Substitutions in a minibinder against a Burkholderiaceae cupin domain-containing protein

The surface that the binder covers on this cupin domain-containing protein from Burkholderiaceae is largely hydrophobic. It comprises two helical stretches, their adjoining loops and several strand residues, and the 68-residue minibinder meets it with its second and third helices.

The target sequence is: MDALSDLLRLAKFEGAVYLCSNFTAPWSRAGKIPRAVCAAFNPLAGRIMPFHLVTEGSCWVSPIDDVASPIRVDSGELLVMPRGEAHLIGSSREVLREPAEDLLSICLTAPGNPMKFSHGDVPQTRLICGFFACDDTLMDPVLSGLPRMFKTDFRNDPQSAWLESTIKLAAVEAAEWRAGSAVWLARLSELLFVVAVRRYLEALPVDRTRWVAGRV

The starting binder is: MTELEKALKKFKKAYKELMKELEESGGDPEEIQELKDYYMAVKFFQRQGNKKLLENNLKLFFDKFMNR

Co-folded model of the target and the binder:
């Protein structure tokens, strides 16, 4: 078994989805996973990595401490915050400068199933939001090399054309919510992350990829 | 009733009582936010059907706020 597979298994890598939502502009939310959630996985050394999969439309994201440098995240892209950093997500660069409620707080206030939350009448952005959890010590060597906002575009990988179809399946699953959908979407999101990390590591210079390249 | 169902009932009662006390006394905003964070986590893991993580959250809550 390759080193990446061993590491993910030993680090108890696991995803969770907390929101499948539609937003009509203007909108903004804060992306932060509370310590109480992190502690449930590992009270001492857990790492939580928020993620956002855009299945329709686009949004803007910035770290809370750097609202001047937002990035756009388009349909077919996965954004991960590998260091668990708090961030702002919204319909435009301008709206990110305004105070925002936590995205996870929808679980407290949404009537019924928050996995079908809609803001506004005509959706312009569709999101699947969640987080990945793992052992921080084991995963840090891999994650420390990633950008603070780790975006992967699955549309522009001709060797992995099935990934775009996979994101369309996620959108269908989120829209046609059924028994098991939360787990199904979490496992699919884990798949996308593994592909994103593998692709990143394969693009590194040889001396930085030796733990993945089976140097043992 | 399962042990988990008993713990959830105890949690809901304790949460309501603690929040009421803090709001009436003008309590510490950080403690209020931490209570809200635990409520969010419990509700999240309950909706995900993750019994182990839900039990972990409840245990941490009781250790933190109920001196157990």

All structures and effects on binding described here are computed, and none is measured. Each mutant is compared with its parent, the best design up to that point.

The first mutant, K52R/L53A/L58I/K59D, alters helix 3. Of the replaced residues, only Leu53 has steady contacts, against target Ala40 and Phe41. Predicted affinity increases, and the mutant becomes the parent. Ala53 only grazes target Ala40, and the other new residues make no lasting contact. Binder Asn57 trades a hydrogen bond to the target's Ala36 backbone for contact with Ala40, while binder Lys43 draws back from target Leu108. A smaller residue at 53 may let the helix settle differently, but the contacts do not clearly explain the gain.

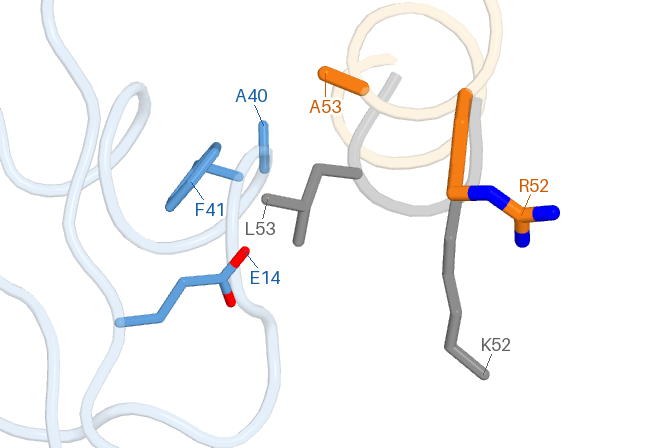
L53A and K52R near target Glu14, Ala40 and Phe41, with old side chains in gray, new ones in orange and target residues in blue. Throughout, dashed lines are the polar contacts of just the one model drawn; only those that persist from model to model count as bonds in the text.

A41I/L60H replaces Ala41 of helix 2, which sits against target Ala36 and Val37, and Leu60 of helix 3, which touches target Ala39. The pair is predicted to weaken binding greatly. No reliable binding arrangement emerges. Isoleucine may be too bulky for the space alanine occupies, and histidine may be too polar for a methyl surface.

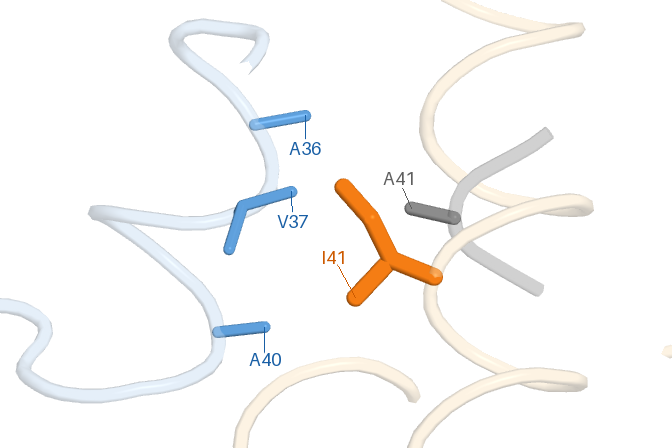
A41I beside target Ala36, Val37 and Ala40.

Y38F/R47K makes two conservative changes in helix 2. Tyr38 rests on target Ala36, while Arg47 hydrogen-bonds to the backbone of target Cys107 and Ala110 and lies against Leu108 and Pro114. Predicted affinity decreases. Phe38 keeps its contact, and Lys47 keeps both backbone partners and Pro114 but loses Leu108. Arginine's broad guanidinium group may fit this site better, although removal of the tyrosine hydroxyl could also contribute.

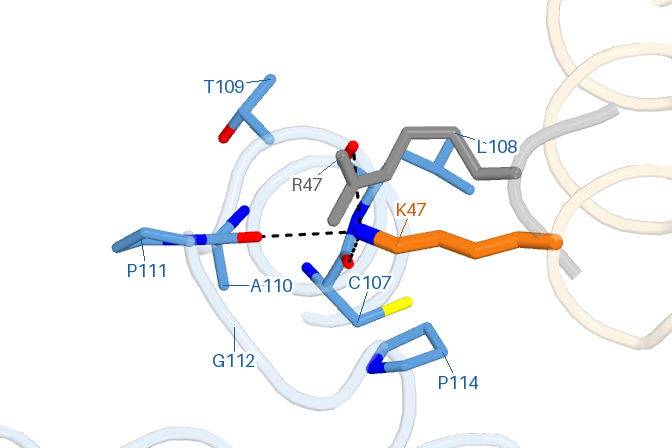
R47K with target Cys107, Leu108, Ala110 and Pro114.

In D37E/N56L, the replaced residues are Asp37 of helix 2, which touches target Pro34, and Asn56 of helix 3, which contacts target Ala40 and Pro43 and hydrogen-bonds to the Ala40 backbone. Predicted affinity decreases sharply. Both new residues retain the packing, but leucine cannot form the hydrogen bond, and binder Met40 loses touch with target Pro34. The missing bond is a plausible cause, despite a new one between binder Gln48 and the backbone of target Val17.

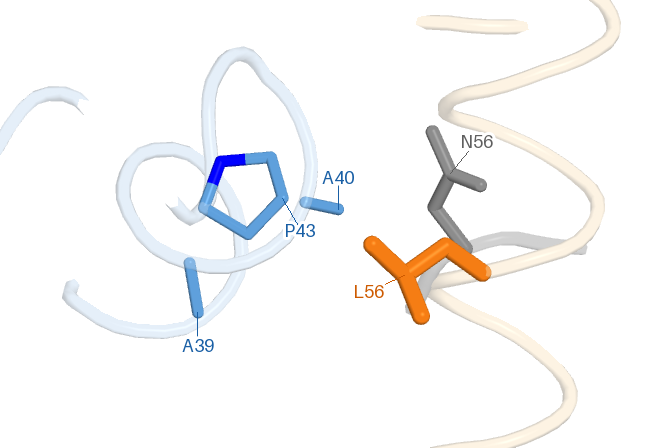
N56L beside target Ala39, Ala40 and Pro43.

F44A/R47E changes the backbone-bonded Arg47 together with Phe44, whose ring reaches from helix 2 to target Tyr18, Val37, Leu104 and Cys107. This is predicted to weaken binding severely, and the binder cannot be placed with confidence. Alanine probably leaves a hydrophobic gap, and glutamate cannot donate hydrogen bonds to backbone carbonyls.

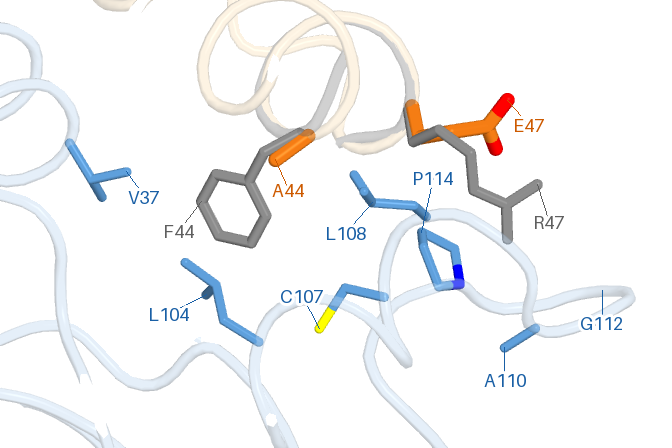
R47E and F44A, overlaid on the parent's pose, with target Val37, Leu104, Cys107, Ala110 and Pro114.

D37N/R47I neutralizes both the aspartate beside target Pro34 and the arginine that holds target Cys107 and Ala110. A large decrease in predicted affinity follows, with no well-defined complex. Isoleucine has neither arginine's reach nor its hydrogen-bond donors, which may matter more than the modest change at 37.

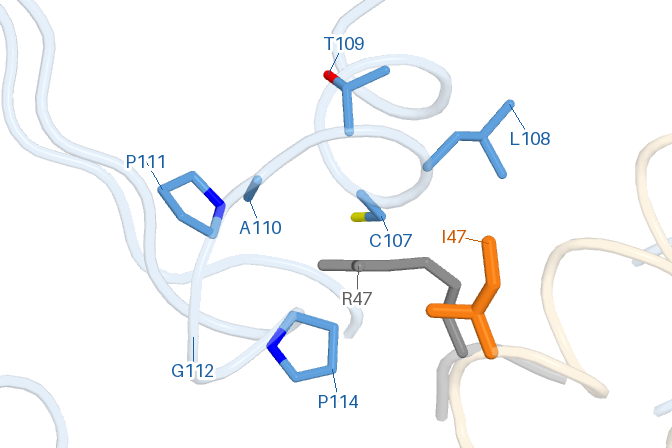
R47I, overlaid on the parent's pose, with target Cys107, Leu108, Ala110 and Pro114.

R47D/N56D puts aspartate in place of two residues that bond to the target backbone, Arg47 at Cys107 and Ala110, and Asn56 at Ala40. The mutant is predicted to weaken binding greatly, and its position on the target is uncertain. Carboxylates would be expected to repel the carbonyl oxygens that the old side chains engage.

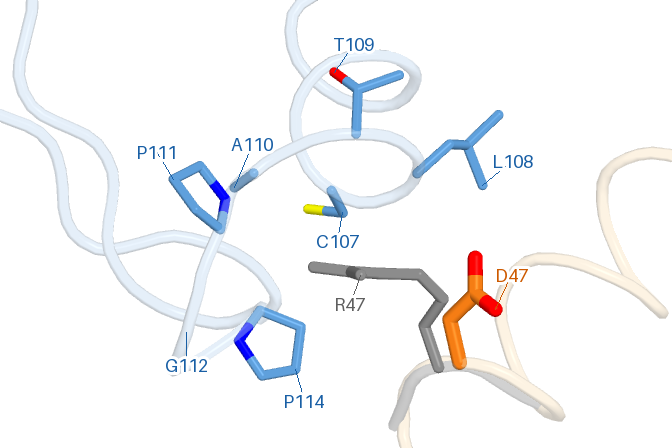
R47D, overlaid on the parent's pose, with target Cys107, Ala110, Gly112 and Pro114.

D37L/M40S/F44Y/R47F rebuilds much of the face of helix 2. Along with Asp37, Phe44 and Arg47, whose contacts are as above, it replaces Met40, which spans target Pro34, Val37, Leu104 and Leu108. Predicted affinity decreases steeply, and no dependable contacts can be assigned. Lost hydrophobic bulk at 40 and lost hydrogen bonds at 47 are both candidate causes.

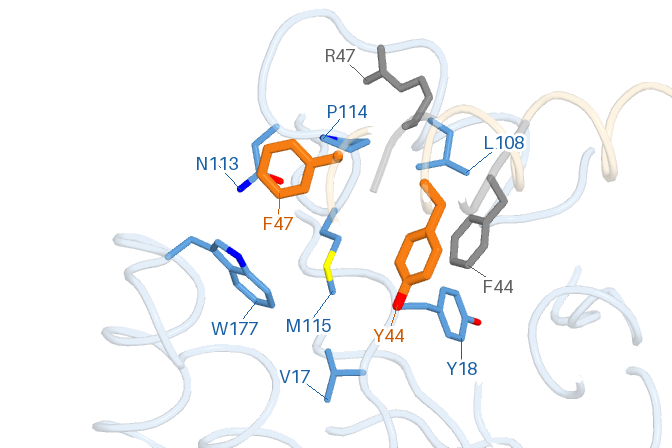
F44Y and R47F with target Val17, Tyr18, Leu108, Pro114 and Met115.

K43M/R47Y exchanges Lys43, which only brushes target Leu108, and Arg47, a helical turn away at target Cys107 and Ala110. It is predicted to weaken binding substantially, again without a trustworthy model of the complex. Tyrosine can donate a hydrogen bond, but its rigid ring probably cannot reproduce arginine's geometry.

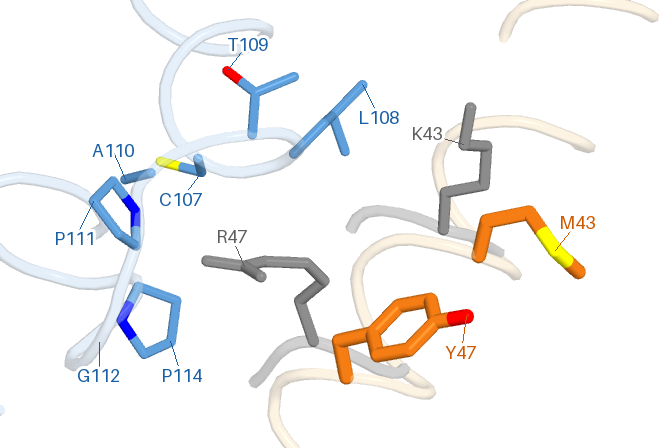
R47Y and K43M, overlaid on the parent's pose, with target Cys107, Leu108, Ala110 and Pro114.

Q48L/N57A removes two amides, Gln48 of helix 2 against target Met115 and Asn57 of helix 3 against target Ala40. These substitutions are predicted to strengthen binding, and both are carried forward. Leu48 stays on Met115, Ala57 makes only marginal contact with Ala40, and binder Met40 leaves target Pro34. Leucine is plausibly a better partner for the nonpolar methionine, though alanine may also help by stabilizing its helix.

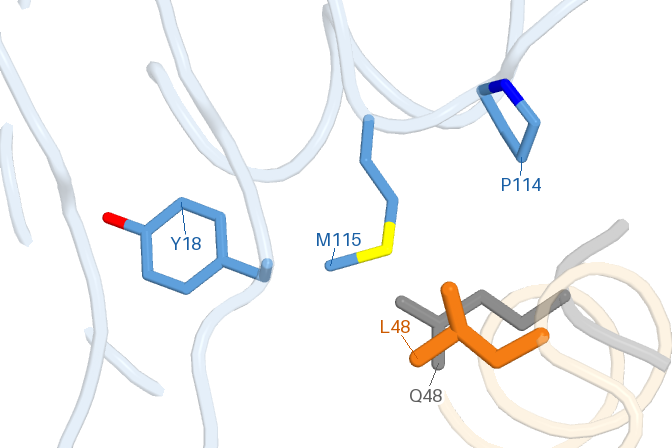
Q48L near target Tyr18, Pro114 and Met115.

F44W/A53V/A57V/L60F enlarges four residues. Phe44 occupies the hydrophobic site around target Leu104, Ala53 and Ala57 skim target Ala40, and Leu60 rests on target Ala39. Predicted affinity decreases greatly. Trp44 gains target Leu108 and Phe131 but loses Val37, both valines press on target Ala40, and Phe60 adds target Pro43. This broader contact does not account for the loss, although the added bulk may strain the fit.

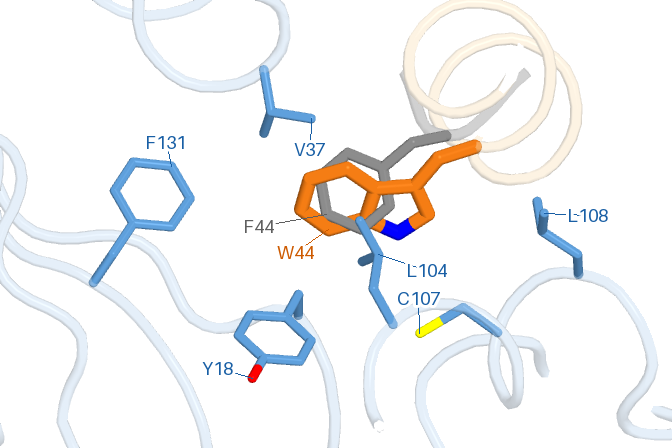
F44W among target Tyr18, Val37, Leu104, Cys107, Leu108 and Phe131.

D37V/F44I introduces β-branched residues for Asp37, on target Pro34, and Phe44, on target Tyr18, Val37, Leu104 and Cys107. The combination is predicted to weaken binding markedly. Val37 still meets Pro34, but Ile44 reaches only Cys107. Among other shifts, binder Arg47 loses target Leu108 and its bond to Ala110. Branching close to the backbone may fill the site poorly and disturb the neighboring arginine.

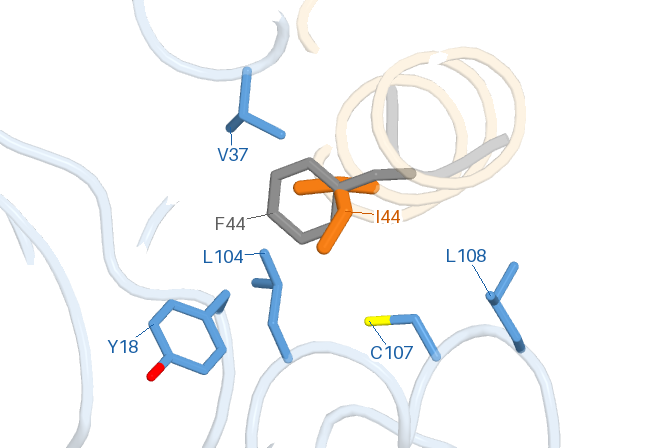
F44I among target Tyr18, Val37, Leu104, Cys107 and Leu108.

A53Y/N56T changes Ala53, in light contact with target Ala40 and Phe41, and Asn56, bonded to the Ala40 backbone. Here predicted affinity decreases sharply. Tyr53 lies against Phe41, while Thr56 touches Ala40 but lacks the hydrogen bond and the contact with target Pro43. Binder Phe44 also loses target Cys107. Threonine may be too short to make the bond, though the large tyrosine could share responsibility.

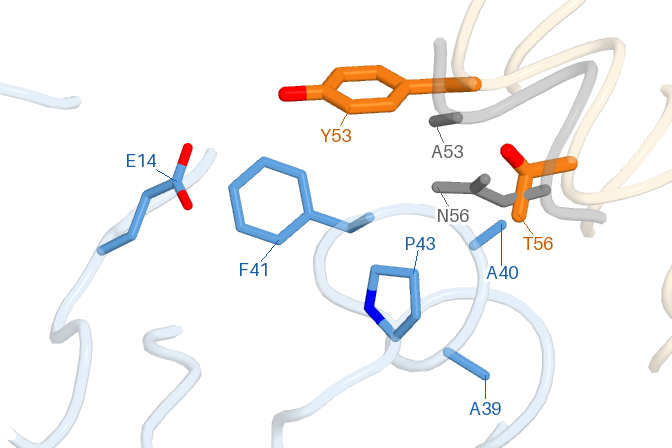
N56T and A53Y near target Glu14, Ala40, Phe41 and Pro43.

M40L/F44L places leucine at Met40, now touching target Leu104 and Leu108, and at Phe44, still among target Tyr18, Val37, Leu104 and Cys107. Predicted affinity increases, making this mutant the parent. Leu40 keeps both partners, and Leu44 keeps only Leu104 and Cys107. Binder Tyr39 and Lys43 gain contact with target Leu108, as binder Arg47 shifts its packing from Leu108 to Cys107. Leucine favors helices and, unlike isoleucine, branches away from the backbone, so it may let helix 2 seat more closely.

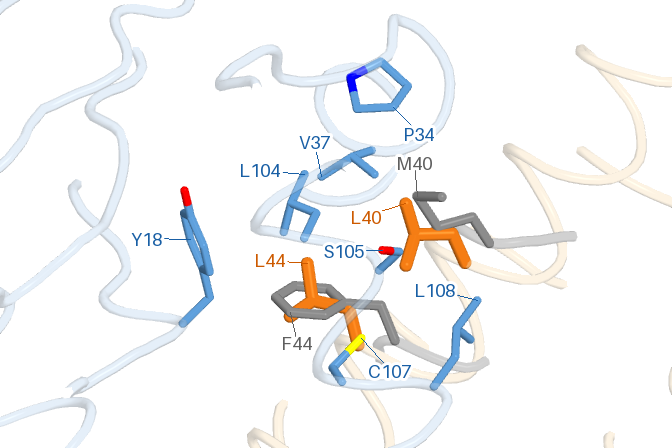
F44L and M40L with target Tyr18, Val37, Leu104, Cys107 and Leu108.

A41Q/L44Y/N56W/L60W brings larger residues to Ala41 (on target Val37), Leu44 (on target Leu104 and Cys107), Asn56 (bonded to target Ala40) and Leu60 (on target Ala39). Together they are predicted to weaken binding greatly, and no convincing complex is obtained. Crowding and loss of the asparagine hydrogen bond are likely reasons.

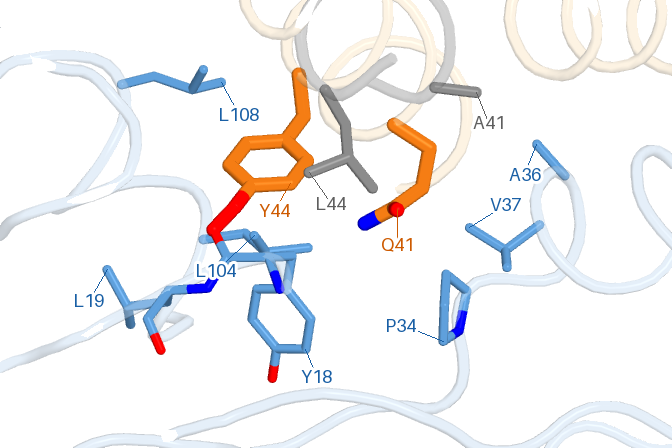
L44Y and A41Q with target Tyr18, Ala36, Val37, Leu104 and Leu108.

The best design therefore carries M40L/F44L/Q48L/K52R/L53A/N57A/L58I/K59D. Its predicted affinity is far higher than that of the starting binder, and its interface is modelled with confidence.

Its sequence is: MTELEKALKKFKKAYKELMKELEESGGDPEEIQELKDYYLAVKLFQRLGNKRALENAIDLFFDKFMNR

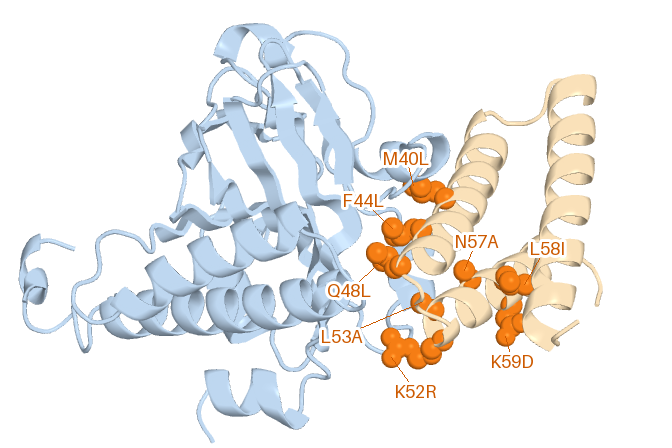
The whole final complex, with the target in pale blue, the binder in pale orange and side chains that differ from the start as orange spheres.

Because every mutant combines substitutions, the needs of single positions remain inferences. The predictions favor a hydrophobic face on helix 2, with leucines at 40, 44 and 48 covering target Leu104, Cys107, Leu108 and Met115, and a small alanine at 41 against target Val37. Binder Phe45, never varied, spans target Val37, Ala40, Phe41 and Phe131, while Asp37, Tyr38, Tyr39 and Lys43 complete the binder's face. On helix 3, the favored residues are alanine at 53 and 57 and leucine at 60.

The predictions also favor side chains that donate hydrogen bonds to the target backbone: arginine at 47 for target Cys107 and Ala110, and asparagine at 56 for target Ala40. Every mutant replacing either has lower predicted affinity. In the final model, binder Arg52 adds a bond to the backbone of target Phe41 and a salt bridge with target Glu14, although neither appears when it is introduced. The changes to avoid, on this computed evidence, are loss of the donors at 47 and 56, bulkier residues at 41, 53 and 60, and alanine, isoleucine, tyrosine or tryptophan at 44.